Modeller: The target is the SHSP domain-containing protein from Thermoproteota archaeon, and the binder is an antibody Fv, with residues numbered sequentially along each chain.

Target sequence: MSIDRIWREIWTFISFRPGGIEPLHEVEVGRDNVRITVDLPGVRKEDVKLEISEIAVRLEAVCSIAGEGICYKKEIELPVEVDPSGAKARLRGGVLEIVIPIKGRKFHSVKVE

Starting VH and VL: VH: EVQLQQSGAELVKPGASVKLSCTASGFPYPIKNMHWVKQRPEKGLEWIGRIHTVVGYTKYDPKFQDKATITADTSSNTAYLQLSSLTSEDTAVYYCAGAKNFALAYWGQGTTLTVSS VL: DIQMTQSPASLSASVGETVTITCRASGNIYNFLAWYQQKQGKSPQLLVYNANNLADGVPSRFSGSGSGTQYSLKINSLQPEDFGSYYCQHSGTAIRTFGGGTKLEIK

Co-folded model of the target and the binder:
């Protein structure tokens, strides 16, 4: 059964906007997580500003070659509410991967007294 | 020419339920984020809630949690607002609106609901 | 939940004047703020999204500004078609909230 993936959206166009370029990205909704990938060629991880709310991902990246301004800017509306405190992000090979737990889908161990 | 076409005006009695519809046309892809907004006569706009039409995930303003139910049918590109246990306070114009860039970019023409008291 | 305080509630102005309408959020909404115009008997129309971006087809005499919790809509050189009601709305959290509205009337 292929019901683990609820929804996927792929943006294949680069877009110019005031303040930066909108990068290519993909959003995938799984059972427990939202996974987002963003193409950020030429960007170092220390030059990425990533902010996550329960409903949105905001990305800005400073282009180190240009030395000034924002090279990439993207705001992504999430299809479900997520738990930002559980977010993990890594930049490898020019691709930023963000994995965020869907709100209310985590189990926690509780000590019985 | 993107359009959100809403169902026609309704005149209903207190205590009944009503189901309003909103059909999208002229879009190359299904609208994903559909919102409902209430406006009572000579009052401002009140956000009721939203649905992600593909995932089915909904969110409501707490004031409408027990009043409103939002659903969607992706095959017909239609969203619905069901209002239950109608009272005179439910007399209003109801708008559907499609989101783009975190904002309500597309608006239906509104459906007038009158609840006779 | 975030509350939106919009001011003024009503405003009288003459054609050619410049007016400013403000919205204050009870918490940070990260520039996820929109402005709508509603003419009497019509559906609302989007003017500004993400605080300072004009929607397609909106005249350049409209501009949005602000950040954090304070936001403004400015209308330069008012035209007869600009009279009506204006609303802000945040989308910075899962529950969206409209401001109370501003009715702009001809003086």
């Amino acid at each position: 059964m292929s019901i683990d993936r609820i929804w996927r959206e792929i943006w294949t166009f680069i877009s110019f906007r005031p303040g930066g370029i909108e990068p290519l990205h993909e959003v995938e909704v799984g059972r427990d997580n939202v996974r987002i990938t963003v193409d950020l060629p030429g960007v170092r991880k220390e030059d990425v500003k990533l902010e996550i709310s329960e409903i949105a991902v905001r990305l800005e990246a400073v282009c180190s070659i240009a030395g000034e301004g924002i090279c990439y800017k993207k705001e992504i509306e999430l299809p479900v509410e997520v738990d930002p405190s559980g977010a993990k992000a890594r930049l490898r090979g020019g691709v930023l991967e963000i994995v965020i737990p869907i709100k209310g889908r985590k189990f926690h161990s509780v000590k019985v007294e | 020419e993107v359009q959100l076409q809403q169902s026609g005006a309704e005149l209903v009695k207190p205590g009944a339920s009503v189901k309003l519809s909103c059909t999208a046309s002229g879009f190359p892809y299904p609208i994903k984020n559909m919102h409902w907004v209430k406006q009572r006569p000579e009052k401002g706009l009140e956000w009721i809630g939203r649905i992600h039409t593909v995932v089915g995930y909904t969110k409501y303003d707490p004031k409408f949690q027990d009043k409103a139910t939002i659903t969607a049918d992706t095959s017909s590109n239609t969203a619905y607002l069901q209002l239950s246990s109608l009272t005179s306070e439910d007399t209003a114009v109801y708008y559907c609106a499609g989101a783009k860039n975190f904002a309500l970019a597309y608006w239906g023409q509104g459906t007038t609901l009158t609840v006779s008291s | 939940d975030i509350q939106m305080t919009q001011s003024p509630a009503s405003l009288s102005a003459s054609v050619g004047e410049t007016v400013t309408i403000t919205c204050r959020a009870s918490g940070n909404i990260y520039n996820f703020l929109a402005w709508y115009q509603q003419k009497q008997g019509k559906s609302p129309q989007l003017l500004v999204y993400n605080a300072n971006n004009l929607a397609d087809g909106v005249p350049s005499r409209f501009s949005g500004s602000g950040s954090g919790t304070q936001y403004s809509l400015k209308i330069n050189s008012l035209q007869p078609e600009d009279f009506g009601s204006y609303y802000c709305q945040h989308s910075g959290t899962a529950i969206r909230t409209f401001g109370g509205g501003t009715k702009l009337e001809i003086k």

Every structure and every ranking discussed here is computed; none of it has been measured at the bench.

Researcher: Take two aromatic residues in CDR-L1 of the VL. What happens with Y30F + F32L?

Modeller: The variant scores about level with the starting design, so the starting design remains the working design. VL Tyr30 reaches target Arg58 through its backbone, and Phe30 keeps that hydrogen bond. VL Phe32 packs against target Ala56, Arg58 and Glu75, whereas Leu32 has only marginal contact with Arg58. That lost packing has little net effect on the prediction here, though the paired changes can't be separated.

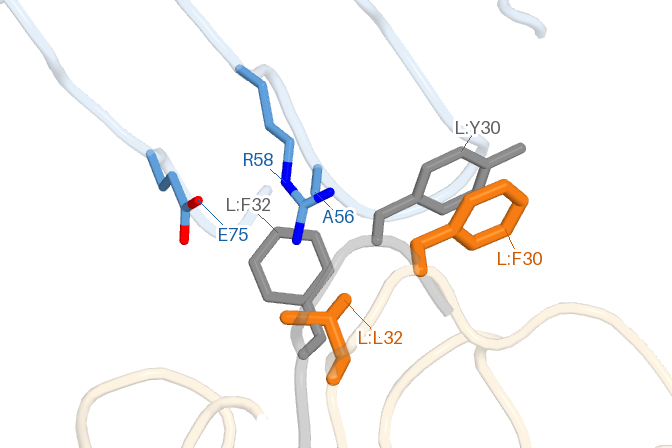
Close-up of VL F32L and Y30F near target Ala56, Arg58 and Glu75, with the old side chains gray, the new ones orange and the target's residues blue. Dashes in these pictures mark polar contacts in a single prediction; a bond that most other predictions lack is treated as absent in the text.

Researcher: Next, one change in each chain: VH H52V in CDR-H2 and VL G92L in CDR-L3. How does the pair do?

Modeller: It ranks far lower, and the working design is unchanged. VH His52 packs on target Trp7 and Pro79, while VL Gly92 lies at the edge of Ser53 and Ile55. With both replaced, the model no longer settles on a reliable way to dock. Valine is smaller than histidine and lacks its aromatic ring, which may weaken the Trp7 contact, but Leu92 could equally be responsible.

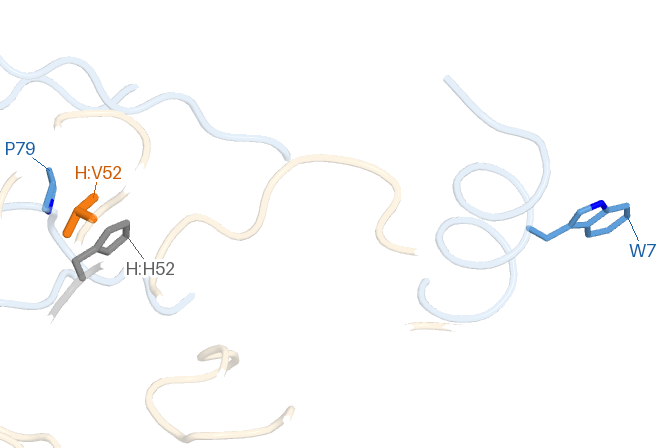
Close-up of VH H52V, with target Trp7 and Pro79.

Researcher: What about VH F102L in CDR-H3, together with VL T93N in CDR-L3?

Modeller: Binding is predicted to diminish greatly, so this pair is not carried forward. VH Phe102 packs across target Ala56, Glu75, Ile76 and Glu77; VL Thr93 only grazes Ile55. The variant gives no dependable pose. Leucine is greasy but not aromatic, so it may cover that strand less well than phenylalanine. That is an inference, since Asn93 changed too.

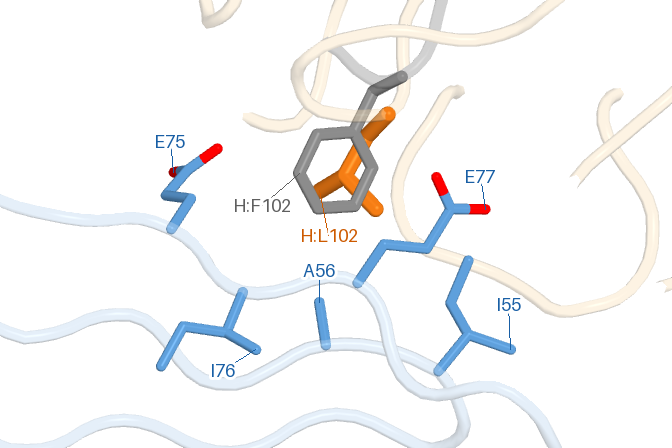
Close-up of VH F102L, with target Ile55, Ala56, Glu75, Ile76 and Glu77.

Researcher: Consider VH V55I in CDR-H2 with VL Y49P in the framework. One adds a little bulk; the other brings in a proline.

Modeller: This variant scores far below the working design, which stays in place. VH Val55 packs on target Trp7, and VL Tyr49 has no lasting contact with the target. Confidence in the docked arrangement disappears. Proline restricts the backbone, so Pro49 may disturb the VL, but nothing here isolates it from Ile55.

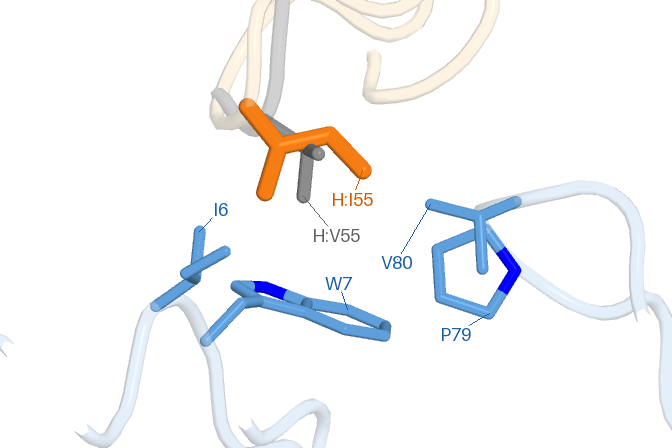
Close-up of VH V55I, laid onto the earlier design's pose, with target Ile6, Trp7, Pro79 and Val80.

Researcher: Now four changes: VH R50E + Y57R, both in CDR-H2, and VL F32L + N50P, in CDR-L1 and CDR-L2. What is the verdict?

Modeller: Far lower again, and nothing is adopted. VH Arg50 sits beside target Glu77, Leu78 and Pro79, VH Tyr57 packs on Val80 and Glu81, VL Phe32 packs on Ala56, Arg58 and Glu75, and VL Asn50 lightly meets Glu75. The variant has no trustworthy pose. Glu50 would place a negative charge near Glu77, a likely source of repulsion, but its share of the loss is unknown.

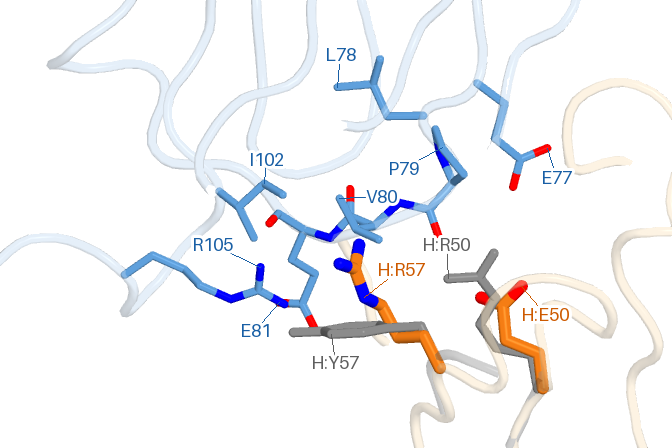
Close-up of VH Y57R and R50E, laid onto the earlier design's pose, with target Glu77, Leu78, Pro79, Val80, Glu81, Ile102 and Arg105.

Researcher: And VH N33T in CDR-H1 with VL Y30I + S91T + R96K, the last two in CDR-L3?

Modeller: The prediction drops sharply, leaving the working design as it was. VL Arg96 forms a salt bridge with target Glu77, VL Tyr30 makes its backbone hydrogen bond to Arg58, and VH Asn33 and VL Ser91 touch Glu77 and Ile55 only lightly. None of this can be placed confidently in the variant. Lysine keeps the positive charge at VL 96, so charge loss there can't be the explanation, and the contacts don't identify another.

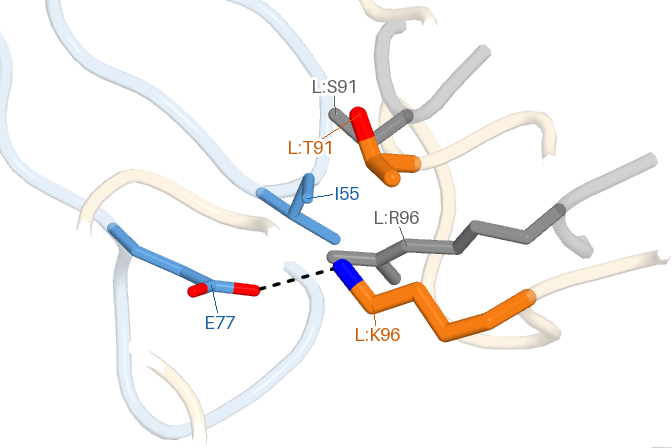
Close-up of VL R96K and S91T, with target Ile55 and Glu77.

Researcher: Here is a single change, VH K59Q in CDR-H2. Does losing the charge matter?

Modeller: The variant ranks lower, a plain loss though not a collapse, and Lys59 stays. VH Lys59 packs on target Glu81 and forms a salt bridge with it. Gln59 is left with only a glancing contact. Glutamine is polar but uncharged, so the missing charge pair probably accounts for the drop.

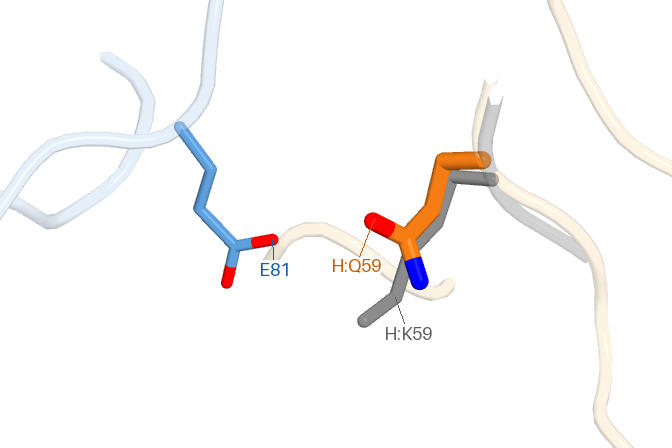
Close-up of VH K59Q, with target Glu81.

Researcher: Another single change: VL G92S in CDR-L3. What does a small polar side chain do there?

Modeller: It is predicted to boost binding, and G92S joins the working design. The contacts don't explain why. Gly92 skims target Ser53 and Ile55, Ser92 touches only Ile55, and VL Phe32 even gives up its packing on Ala56. The gain is best taken as a prediction without a visible cause.

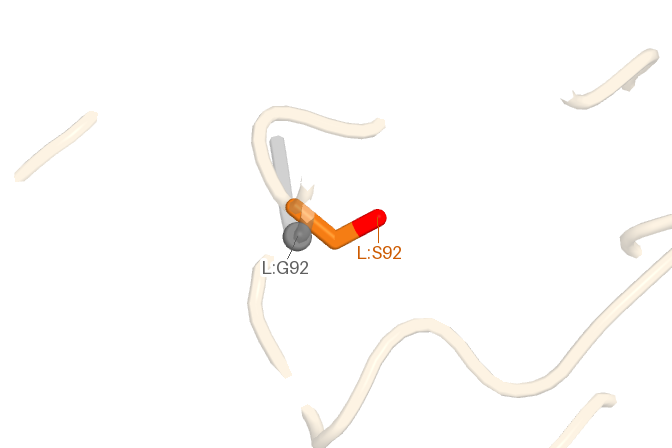
Close-up of VL G92S, where no target residue is close enough to be drawn.

Researcher: On that new background, try VH N33S + V54T + F102Y, one in each heavy-chain CDR, plus VL R96S.

Modeller: The score falls far below the working design, and none of the four is kept. VH Phe102 now packs on target Ile55 as well as Ala56, Glu75, Ile76 and Glu77; VH Val54 packs on Trp7; VL Arg96 pairs with Glu77; VH Asn33 barely meets Glu77. The variant's placement is unreliable. Ser96 can't supply a positive charge for Glu77, which may contribute, but the four effects are entangled.

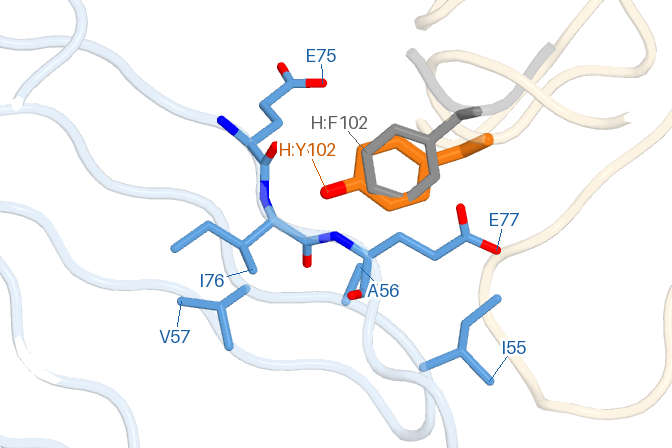
Close-up of VH F102Y, with target Ile55, Ala56, Val57, Glu75, Ile76 and Glu77.

Researcher: What if histidine goes in at two places near target Glu77: VH N33H and VL R96H?

Modeller: Together they score below the working design, a clear but not drastic loss, so both are dropped. His33 does gain packing on Glu77, where Asn33 had little contact. His96, however, has no stable contact with the target, and the Arg96 salt bridge is gone. The likeliest reading is that the new packing doesn't repay the lost charge pair.

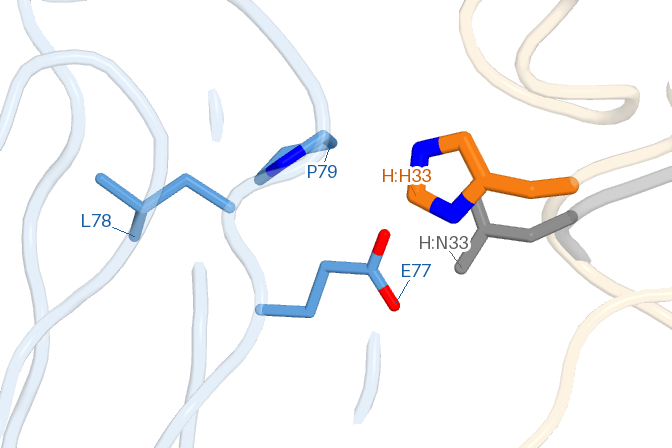
Close-up of VH N33H, with target Glu77, Leu78 and Pro79.

Researcher: Four VH changes now: K32S in CDR-H1, H52Q + Y57N in CDR-H2 and F102Y in CDR-H3.

Modeller: Binding is predicted to be far weaker, and the working design holds. VH Lys32 and His52 both pack on target Trp7, with His52 also on Pro79. VH Tyr57 packs on Val80 and Glu81 and hydrogen-bonds to Glu81, while Phe102 covers the stretch from Ile55 to Glu77. The variant yields no credible pose. Three of the changes shorten or shrink side chains at the interface, so lost packing is a reasonable suspicion, but no single change can be blamed.

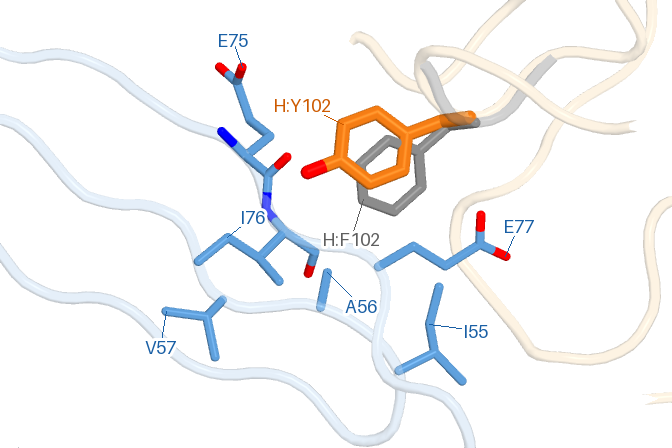
Close-up of VH F102Y, laid onto the earlier design's pose, with target Ile55, Ala56, Val57, Glu75, Ile76 and Glu77.

Researcher: Now VH V54G in CDR-H2 with VL N53L in CDR-L2. One removes a side chain; the other swaps a polar one for a greasy one.

Modeller: The pair ranks higher, and both changes enter the working design. VH Val54 loses its packing on target Trp7, but Gly54 makes a backbone hydrogen bond to Arg5. VL Asn53 has no settled contact, whereas Leu53 packs on Pro18. A hydrophobic side chain suits proline, so that new contact plausibly helps, though the pair was judged only as a pair.

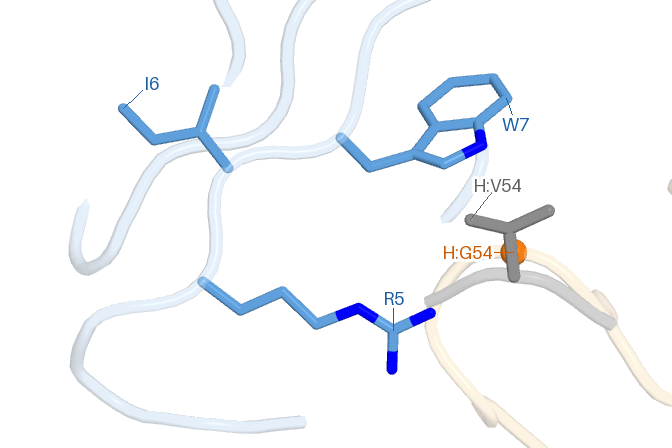
Close-up of VH V54G, with target Arg5, Ile6 and Trp7.

Researcher: Building on that, take VH K32N + N33F + V55I and VL S91E. Lys32 gives up a charge, and V55I returns in new company.

Modeller: This variant scores above the working design and replaces it. VH Lys32 had packed on target Trp7 and Glu9 with a salt bridge to Glu9; Asn32 keeps a hydrogen bond to Glu9. VH Phe33 packs on Glu77 and Pro79, where Asn33 did little. Ile55 stays on Trp7 and swaps Val29 for Pro79, while VL Glu91 still only brushes Ile55. Elsewhere, VH Lys100 gains a salt bridge with Glu9 and packing on Trp11, and Asn101 hydrogen-bonds to the backbone of Glu75. The added contacts fit the gain, but credit belongs to the set.

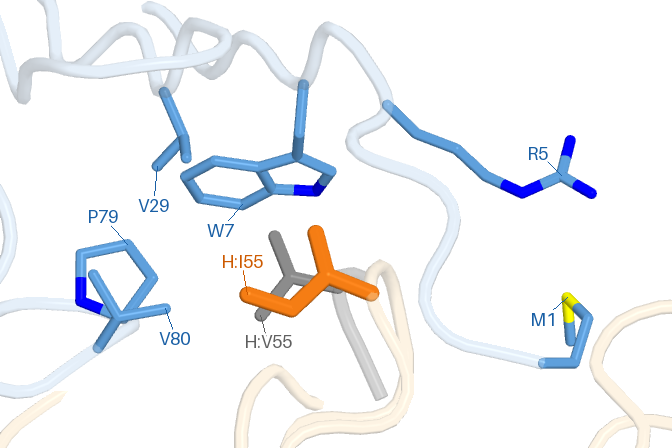
Close-up of VH V55I, with target Met1, Arg5, Trp7, Val29, Pro79 and Val80.

Researcher: How about VH F33L with VL N50D + L53R in CDR-L2 and S92T in CDR-L3?

Modeller: It ranks far lower, so the working design keeps its residues. VH Phe33 packs on target Glu77 and Pro79, VL Asn50 hydrogen-bonds to Glu75, VL Leu53 packs on Pro18, and VL Ser92 just reaches Ile55. The variant can't be docked with confidence. Asp50 would set a negative charge near Glu75, which may be unfavorable, but the other changes confound that reading.

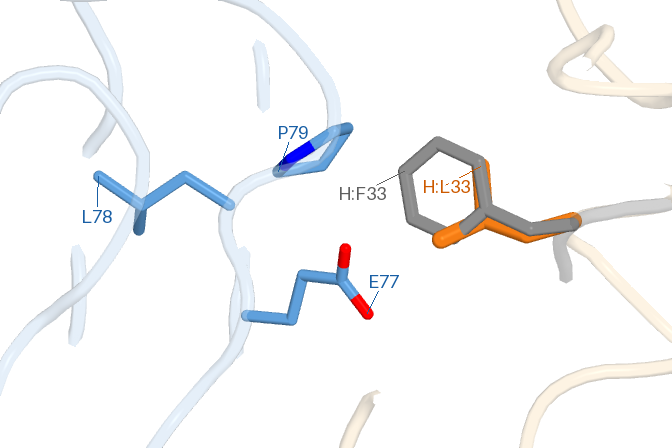
Close-up of VH F33L, laid onto the earlier design's pose, with target Glu77, Leu78 and Pro79.

Researcher: Then VH F33I with three VL changes: N31L in CDR-L1, N50Q in CDR-L2 and R96T in CDR-L3?

Modeller: Predicted binding falls steeply, and the variant is set aside. VH Ile33 keeps target Glu77 but loses Pro79. VL Gln50 packs on Glu75 instead of hydrogen-bonding to it, and Leu31, like Asn31, hardly meets Arg58. Thr96 loses the salt bridge with Glu77. VH Lys100 and Asn101 also lose their contacts with Glu9, Trp11 and Glu75, while Lys59 and Phe102 gain some packing. Loss of charge at VL 96 is a plausible contributor, not a proven one.

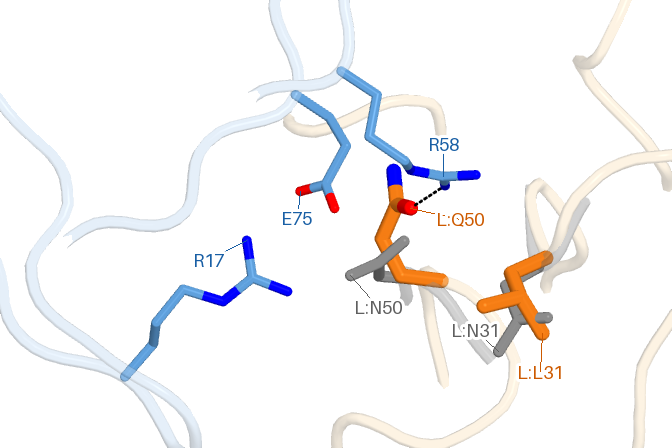
Close-up of VL N50Q and N31L, with target Arg17, Arg58 and Glu75.

Researcher: VL position 31 can be tested alone. What does N31Y in CDR-L1 do?

Modeller: Essentially nothing: the variant ranks level with the working design, and Asn31 stays. Both Asn31 and Tyr31 make only slight contact with target Arg58. The larger aromatic side chain finds no new partner, consistent with the flat result.

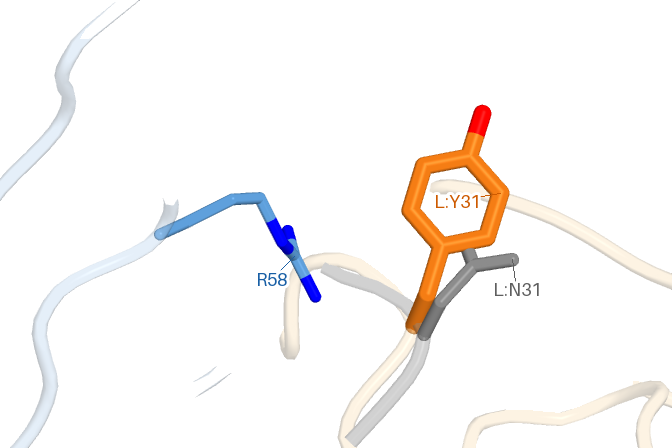
Close-up of VL N31Y, with target Arg58.

Researcher: And larger or more polar aromatics in the VH: F33Y in CDR-H1 with I55W in CDR-H2?

Modeller: The variant scores below the working design, a plain loss, and neither change is kept. Tyr33 retains the packing on target Glu77 and Pro79, and Trp55 touches more than Ile55 did, adding Val29 and Val80. Yet VH Tyr57 loses its contacts with Glu81, and Lys100 loses its salt bridge with Glu9. The bulk of Trp55 may cost more at neighboring contacts than it earns, though Tyr33 could share the blame.

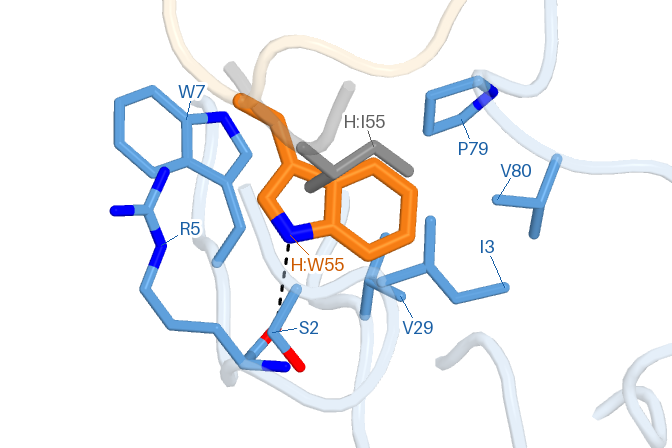
Close-up of VH I55W, with target Ser2, Ile3, Arg5, Trp7, Val29, Pro79 and Val80.

Researcher: One more look at VL position 96, this time alone: R96Y in CDR-L3.

Modeller: It is predicted to diminish binding severely, and Arg96 remains. The salt bridge with target Glu77 gives way to a faint contact from Tyr96, and VH Lys100 loses both its salt bridge with Glu9 and its packing on Trp11. Tyrosine is large and polar but carries no positive charge, so the broken charge pair is the likely cause.

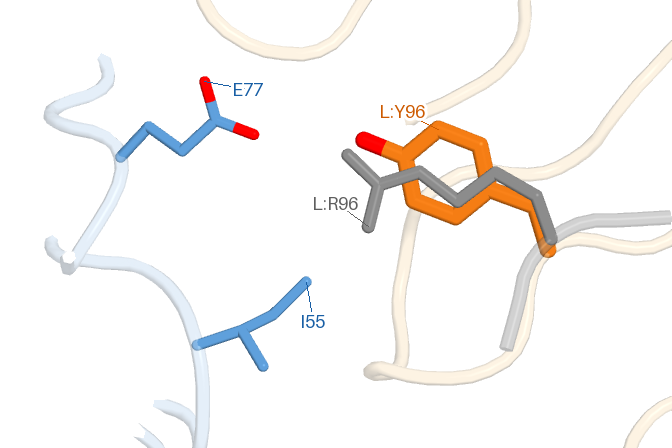
Close-up of VL R96Y, with target Ile55 and Glu77.

Researcher: Which design stands at the end, and how does it compare with the start?

Modeller: The best is the one carrying VH K32N + N33F + V54G + V55I and VL N53L + S91E + G92S. It ranks far higher than the starting design, with a confidently predicted interface.

Final VH and VL: VH: EVQLQQSGAELVKPGASVKLSCTASGFPYPINFMHWVKQRPEKGLEWIGRIHTGIGYTKYDPKFQDKATITADTSSNTAYLQLSSLTSEDTAVYYCAGAKNFALAYWGQGTTLTVSS VL: DIQMTQSPASLSASVGETVTITCRASGNIYNFLAWYQQKQGKSPQLLVYNANLLADGVPSRFSGSGSGTQYSLKINSLQPEDFGSYYCQHESTAIRTFGGGTKLEIK

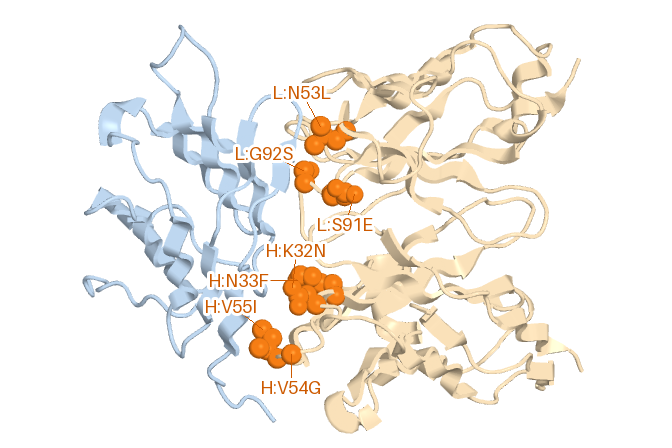
The whole final complex, with the target pale blue, the binder pale orange and the side chains that differ from the start shown as orange spheres.

Researcher: So what does this target want from a binder?

Modeller: The predictions favor positive charge opposite its acidic residues. VL Arg96 facing target Glu77 has the clearest support, since R96Y fails alone; lysine there remains unresolved. VH Lys59 facing Glu81 is also supported by a single change. VH Arg50 pairs with Glu77 in the final model, so an acidic residue there looks risky.

Around target Trp7 and Pro79, they favor VH His52 and a mid-sized hydrophobic residue at VH 55, with tryptophan looking too costly. VH Phe33 adds packing on Glu77 and Pro79, and VH Phe102 covers the Ala56 to Glu77 surface. Replacements for either phenylalanine within the working design rank lower, but always alongside other changes. VL Leu53 suits Pro18, and VL Asn50 offers Glu75 a hydrogen bond.

VL 31 tolerates tyrosine, and VL 92 favors serine over glycine for reasons the contacts don't show. What to avoid, above all, is giving up the charge pairs with Glu77 and Glu81 in exchange for bulk or neutral polarity.